The target was a DUF4286 family protein from Halogeometricum borinquense, or possibly one domain of it. Its binding site combined a helical surface, including L65, W68, G69, A70, T73, R78 and R85, with a strand carrying V93 and L95, and the loop residue K97.

Target sequence: MKPFDRYVYELTYNVDPEARDEYDAWLAETTAEWLALEQVRGIRSEHTVECAEHDVRLRFEFGSLSNWGAFVTADGTRRRLDQLRRMTDRLEVALWKPAAIPVGAVTVGAESSASE

The starting design, a 93-residue minibinder, faced that site with its first and second helices.

Starting binder: DSLKEFVEELLPEEKEDIEQAFSERGLKYALKFDEKRRSITLSITDDDGEERLSKTFRYKNYSNLLEALGFLFLMAANPDMDVEETLEKLANV

Structure prediction before any mutation:
Amino acid sequence: MKPFDRYVYELTYNVDPEARDEYDAWLAETTAEWLALEQVRGIRSEHTVECAEHDVRLRFEFGSLSNWGAFVTADGTRRRLDQLRRMTDRLEVALWKPAAIPVGAVTVGAESSASE
Amino acid sequence: DSLKEFVEELLPEEKEDIEQAFSERGLKYALKFDEKRRSITLSITDDDGEERLSKTFRYKNYSNLLEALGFLFLMAANPDMDVEETLEKLANV
């Protein structure tokens, strides 16, 4: 395992206004359940400040692809994501892997612009 | 980072682990990219050459592709997984 091994599974979406209370309850309950899983290293929720295409970015951190695989294929995860789809619009996913940093290269913050 | 580029960069080290795990089960997998149709096809064949799975994922629906890749990594890490049950789940991604 590399010292900087961090895979990120990212969900981005717009929460339907009429589902806001249900979504807030879902988020609190579901992230507590997910953080109890050994395969999940961390969860972060971020909101866009401005007119972005998505209101929310929910990111899961994993130490390995097999941990991510165990997470994404679990029946409980599929059920919770199906619930999320019903409360949101334009739900999109992405999987990010650690960027390679050459030995002896400049140690600047990783270029973070993702392009799809 | 296009989806094709991401998947190709994801697989170099894990590809060997997945291929080894599949070979131990008498299976092979392949990913074929079609840039004109903006799609990726996952196929799985057995030692007899019989195609056990063929699914095509459009780039805009790549969440299903990511879930399918999740099953591949899970199979690679768990040699006791039931192959037939897993192939059925993959077919329904």

Every structure and every effect on binding here was computed, not measured. Each mutant was built on the running best, initially the starting design, and compared with it. Swaps always refer to binder residues.

The first mutant was D1N+R58Y, changing a loop residue and a residue on the third strand, neither in steady contact with the target. The variant showed unchanged predicted binding and was set aside. N1 only grazed target T107 and Y58 made no lasting contact, so both probably lay too far out to matter.

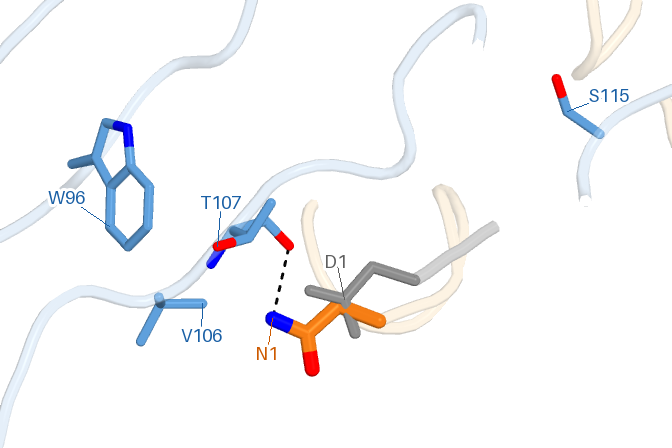
D1N near target W96, V106, T107 and S115, with the old side chain in gray, the new one in orange and target residues in blue. Here and below, any dashes link polar atoms that lie close in one sampled model; the text goes by what most predictions agree on, which may be fewer bonds.

In E9D+S63E, E9 on the first helix had made a backbone hydrogen bond to target K97, and S63 on the second had rested against target V93. With these swaps applied, binding was predicted to strengthen, and the mutant became the running best. D9 kept the hydrogen bond, while E63 stayed against V93 and added a salt bridge to target R85. Glutamate's longer reach and negative charge were a plausible source of the gain, though the swaps were not separated.

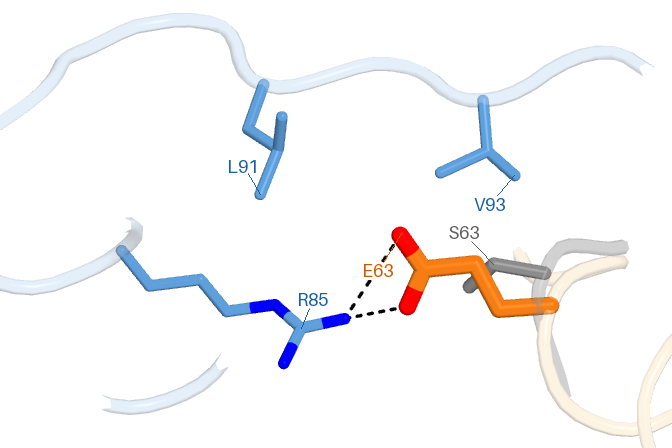
S63E with target R85, L91 and V93.

L74A shortened a second-helix leucine that had leaned on target A70. The predicted outcome was no change in affinity, and the leucine stayed. Alanine merely brushed target G69, A70 and T73, and binder D9 lost its hydrogen bond. Apparently this small patch did not need a large side chain.

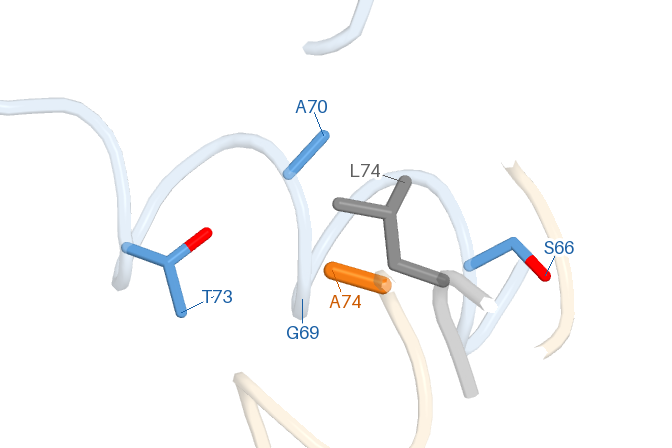
L74A with target S66, G69, A70 and T73.

Next came L10F+F73Y. L10 on the first helix had lightly touched target L65 and K97, and F73 on the second had nestled against target L65 and W68. With both swaps in place, modelled binding was about the same as for the running best, so neither was kept. F10 settled against target L65 and L95, while Y73 held L65 but lost W68. A small gain and a small loss may have cancelled.

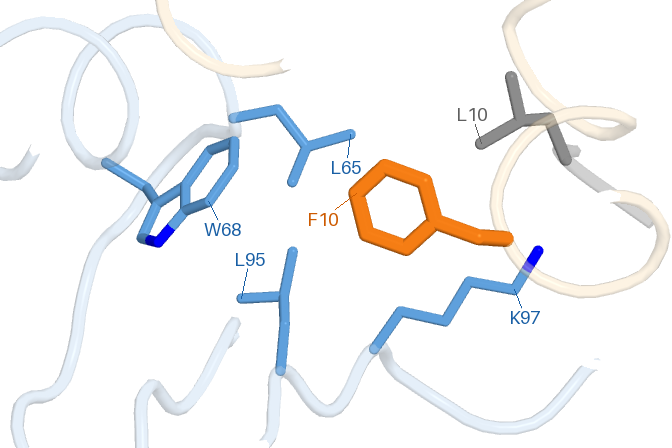
L10F with target L65, W68, L95 and K97, the old binder overlaid on the new pose.

P12K+F71H replaced a first-helix proline with no steady target contact and a second-helix phenylalanine lying against target T73. What the pair did, basically, was boost predicted binding, and both swaps were carried forward. The contacts did not explain it: K12 stayed clear of the target, H71 still met T73, and D9 lost its hydrogen bond. Removing proline may have steadied the helix, or a more polar ring may have suited the threonine.

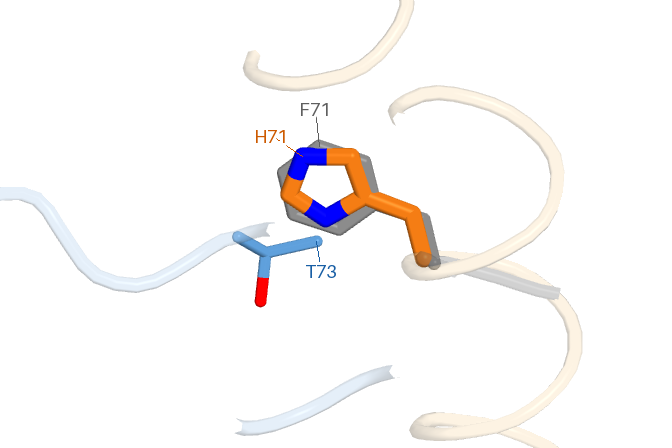
F71H beside target T73.

A77G removed a methyl group from the second helix, where it had skimmed target S66. The short version: likely better binding, and a new running best. Glycine skimmed S66 too, so no new contact accounted for the gain. Glycine usually destabilizes a helix, but here the extra clearance may have let the surfaces fit more comfortably.

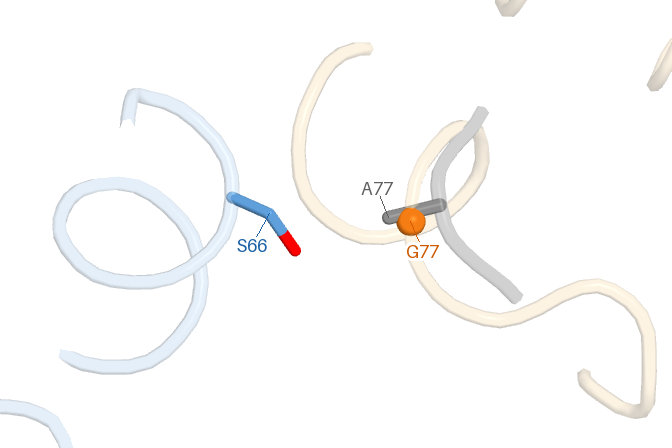
A77G beside target S66.

L69I rearranged a second-helix side chain that had pressed against target W68. The variant showed far poorer predicted binding and was dropped. I69 still reached W68, but binder L10 lost contact with target K97. Isoleucine branches right next to the backbone, which may have disturbed the helix or its seating despite being just as greasy as leucine.

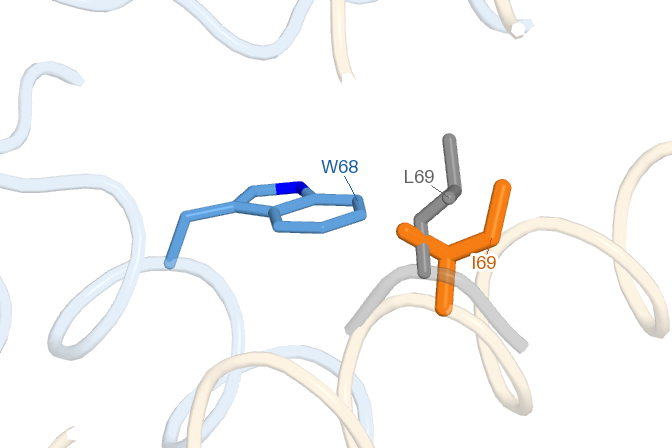
L69I against target W68.

In G70F+F73L, G70 on the second helix had lain close to target W68, G69, V72 and T73, and F73 had covered target L65 and W68. When the pair was applied, binding was expected to weaken sharply, and it was discarded. The complex could not be modelled with confidence. A ring probably had no room where glycine had sat, although losing the aromatic at 73 could also have contributed.

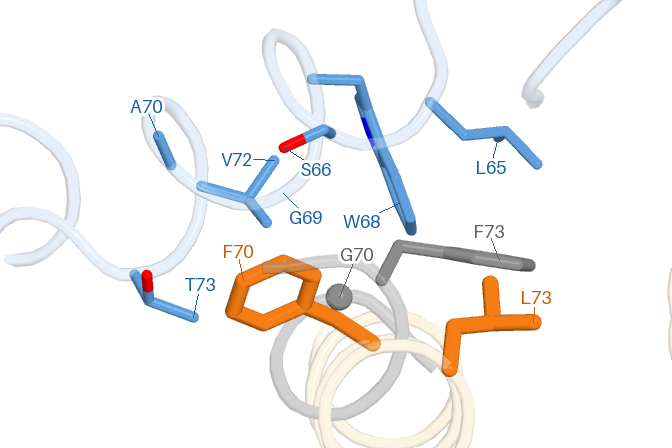
G70F+F73L with target residues including L65, W68, G69, V72 and T73.

Y62F+E67D trimmed two residues on the second helix: Y62, which lay against target V93, and E67, which formed a salt bridge with target R78. The predicted outcome was a large loss of affinity, so neither stayed. D67 kept the bridge, but F62 hardly reached V93. The tyrosine hydroxyl, which bonded to the V93 backbone in the starting design, may have mattered, as may aspartate's shorter reach and poorer fit in helices.

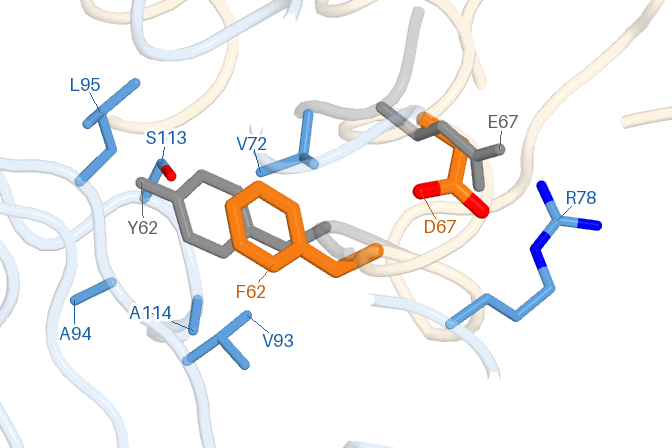
Y62F+E67D with target residues including V72, R78, V93 and A94.

D9N+E63N neutralized two acids. D9 had by then only grazed target K97, while E63 bridged to target R85 and lay against V93. With these swaps in place, predicted binding was far weaker than for the running best, which stood. N9 still grazed K97, N63 made only faint contact with R85 and V93, and binder L10 slipped off K97. The lost bridge was an obvious suspect, but either charge could have counted.

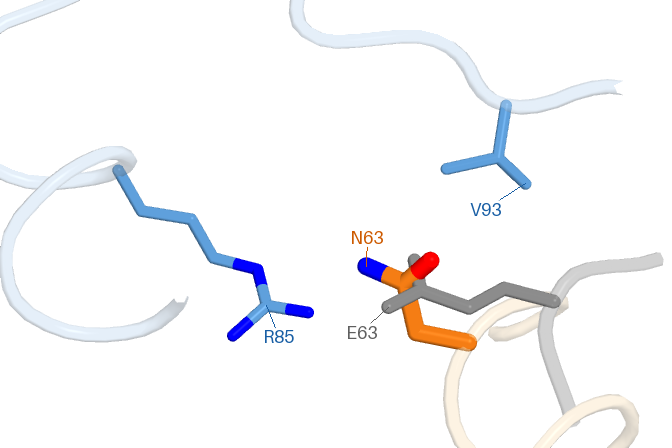
E63N with target R85 and V93.

L66I+G70H altered the second helix at L66, which had sat against target W68 and L95, and at G70, close to the target helix around G69. What this did, basically, was slash predicted binding, and the mutant was dropped. No reliable arrangement of the complex emerged. Both rings tried at 70 had now gone with that result, suggesting crowding, though each came with another swap.

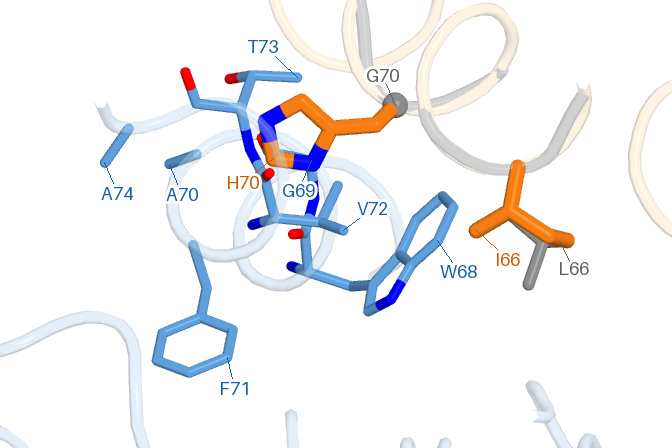
L66I+G70H with target residues including W68, G69, V72 and T73, the variant overlaid on the earlier design's pose.

In L10Y+L74S, L10 had been tucked among target L65, L95 and K97, and L74 had covered target G69 and A70. In short: likely much worse binding, with neither swap kept. Y10 had no steady target contact, and S74 retained only G69. Since phenylalanine at 10 and alanine at 74 had been tolerated, the trouble may have been adding hydroxyl groups to largely nonpolar patches.

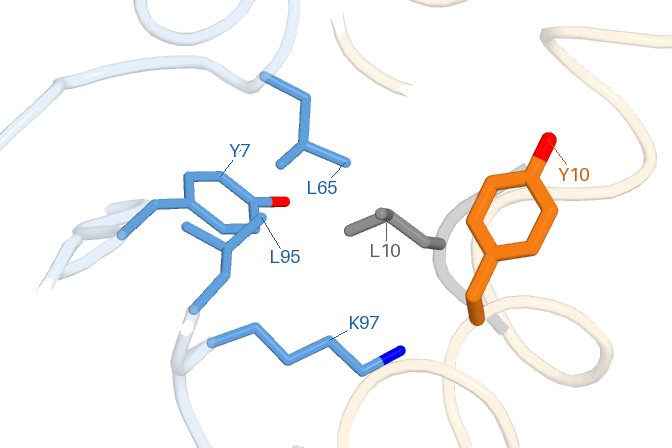
L10Y with target Y7, L65, L95 and K97.

G77T put a branched side chain where glycine had skimmed target S66. The variant showed much poorer modelled binding, so glycine remained. T77 pressed more firmly on S66, but more contact need not mean a better fit. Glycine had beaten both alanine and threonine, which suggested that this position needed clearance.

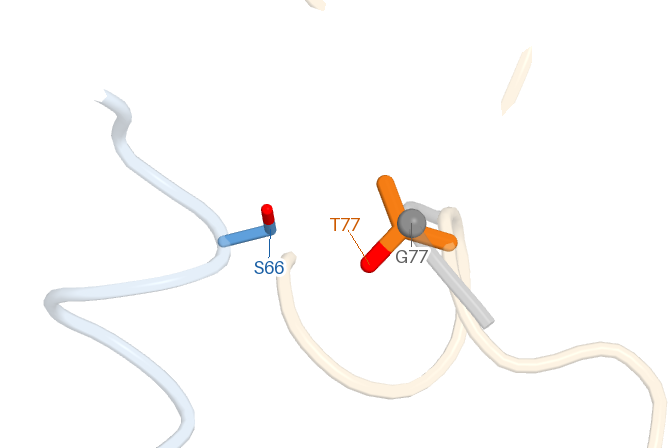
G77T beside target S66.

F6E+L10Y changed two first-helix residues: F6, which had rested on target L95, and L10, among target L65, L95 and K97. With the pair applied, binding was predicted to weaken, and it was set aside. E6 scarcely touched L95, while Y10 lay against it and hydrogen-bonded to its backbone but lost L65 and K97. That bond probably could not repay the lost nonpolar coverage.

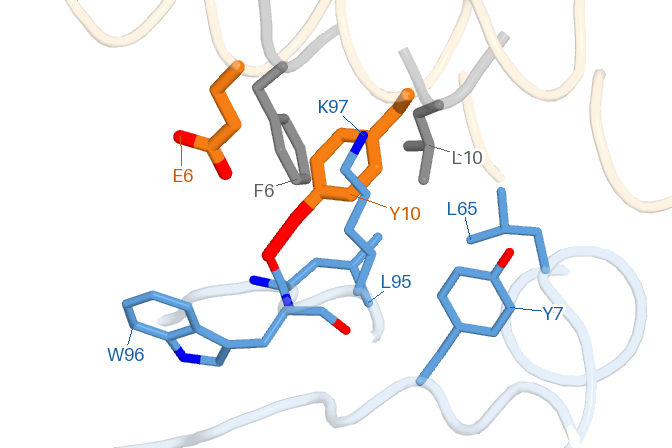
F6E+L10Y with target Y7, L65, L95, W96 and K97.

F6Y+L74A revisited F6, against target L95, and L74, against target G69 and A70. The predicted outcome was no change in affinity, and the running best stood. Y6 traded its nonpolar contact for a hydrogen bond to the L95 backbone, and A74 kept G69. Elsewhere, binder D9 gained a salt bridge to target K97 while binder L69 lost target W68. These exchanges seemed to balance.

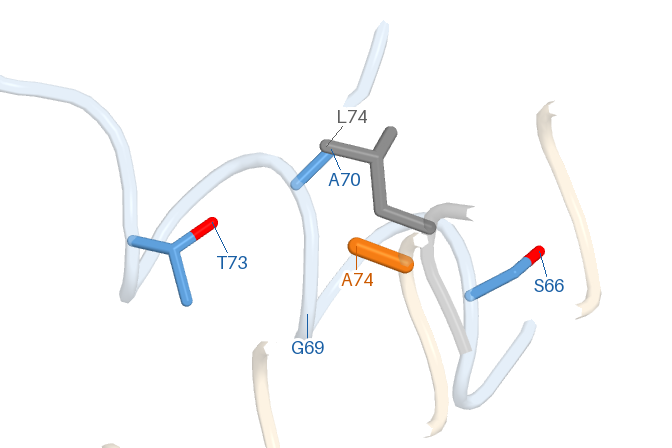
L74A with target S66, G69, A70 and T73.

L69V shortened the leucine lying against target W68. With valine in place, computed binding was far weaker than for the running best, and leucine was retained. As with isoleucine, the W68 contact survived while binder L10 lost target K97. The repeat supported the idea that branching beside the backbone unsettled the fit.

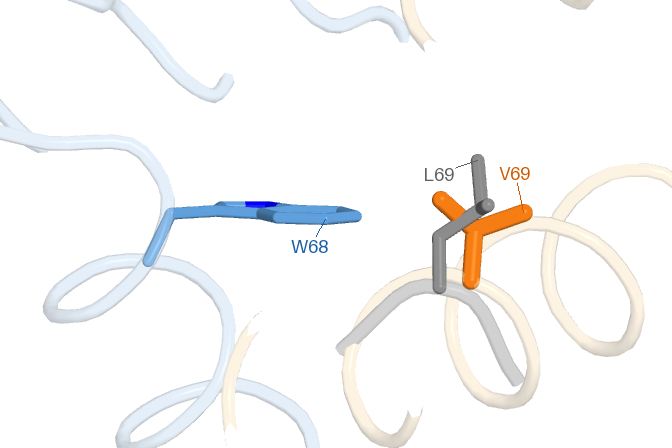
L69V against target W68.

L69Y+F73Y placed tyrosines at L69, which had touched target W68, and F73, which had touched target L65 and W68. What they did, basically, was cut predicted binding steeply, so both were dropped. The binder could not be placed with any certainty. F73Y had been tolerated alongside L10F, making the bulky ring at 69 the likelier cause.

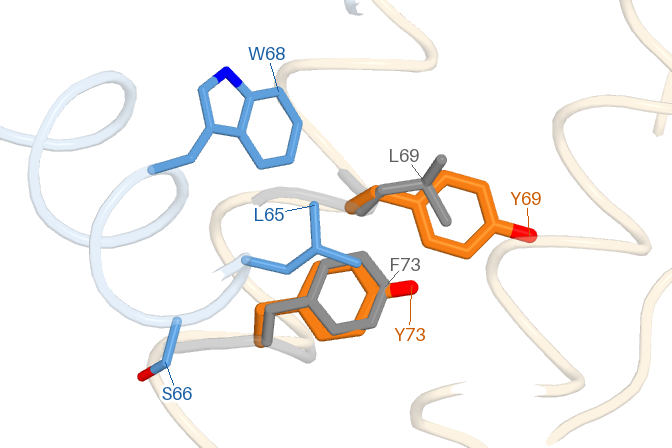
L69Y+F73Y with target L65, S66 and W68.

E63R reversed the charge of the glutamate that had bridged to target R85 and lain against V93. The short version: likely worse binding, so glutamate stayed. R63 still met V93 but put positive charge near R85, and binder L10 lost target L95. Repulsion replacing attraction was the likely reason, and this lone swap strengthened the case for an acid at 63.

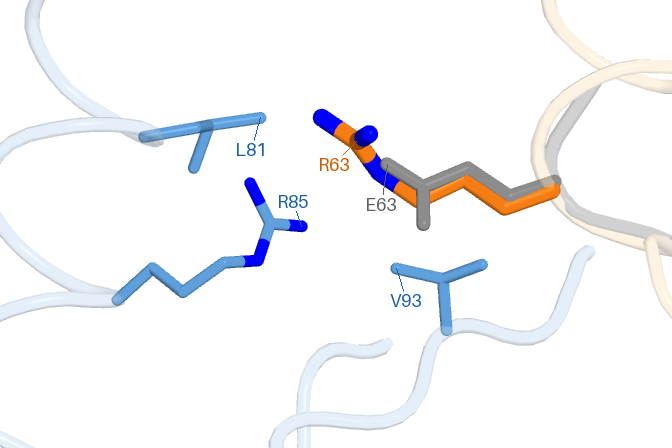
E63R with target L81, R85 and V93.

E67L exchanged the glutamate that had bridged to target R78 for a nonpolar side chain. The variant showed better predicted binding and became the running best. L67 lay against target T73 and R78, while binder E63 now bridged to R78 as well as R85, and binder D9 gained a salt bridge to target K97. Arginine has a greasy stem, so leucine plausibly covered that while E63 satisfied the charged tip.

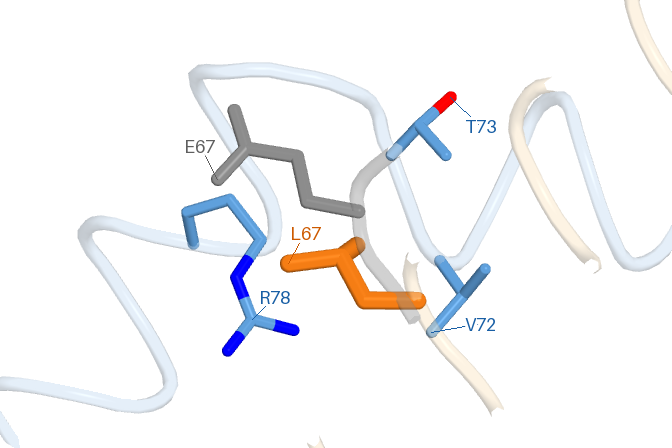
E67L with target V72, T73 and R78.

That mutant was the best design overall, carrying E9D+P12K+S63E+E67L+F71H+A77G. Its interface was modelled with confidence, and its predicted binding was far better than the starting design's.

Final binder: DSLKEFVEDLLKEEKEDIEQAFSERGLKYALKFDEKRRSITLSITDDDGEERLSKTFRYKNYENLLLALGHLFLMAGNPDMDVEETLEKLANV

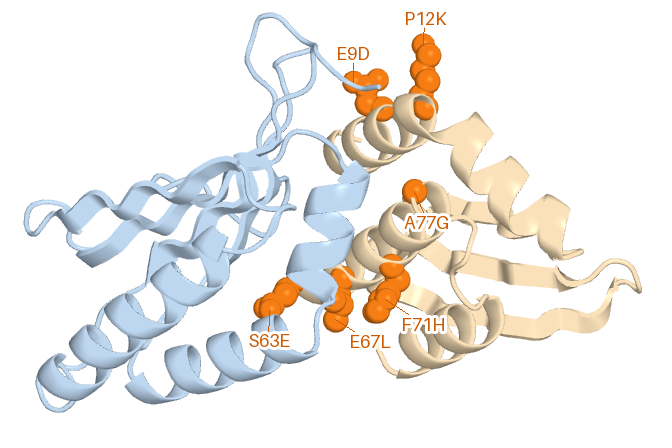
The final complex, with the target in pale blue, the binder in pale orange and side chains that differ from the start as orange spheres.

For this target, the predictions favored a nonpolar center with acids at its edges. Binder F6, L10, L66, L69 and F73 covered target L65, W68 and L95. Position 69 needed leucine over isoleucine or valine, while tyrosine at 6 or 73, phenylalanine at 10 and alanine at 74 were tolerated in the combinations tried. Glutamate at 63 suited target R78 and R85, aspartate at 9 paired with target K97, and leucine at 67 and histidine at 71 lay against target T73.

The predictions also favored leaving room at the target's helix, with glycine at 77 and probably at 70. They argued against bulk at those positions and positive charge at 63. Less certainly, because the swaps came in pairs, they argued against tyrosine at 10, an acid at 6, serine at 74 and giving up Y62 or L66.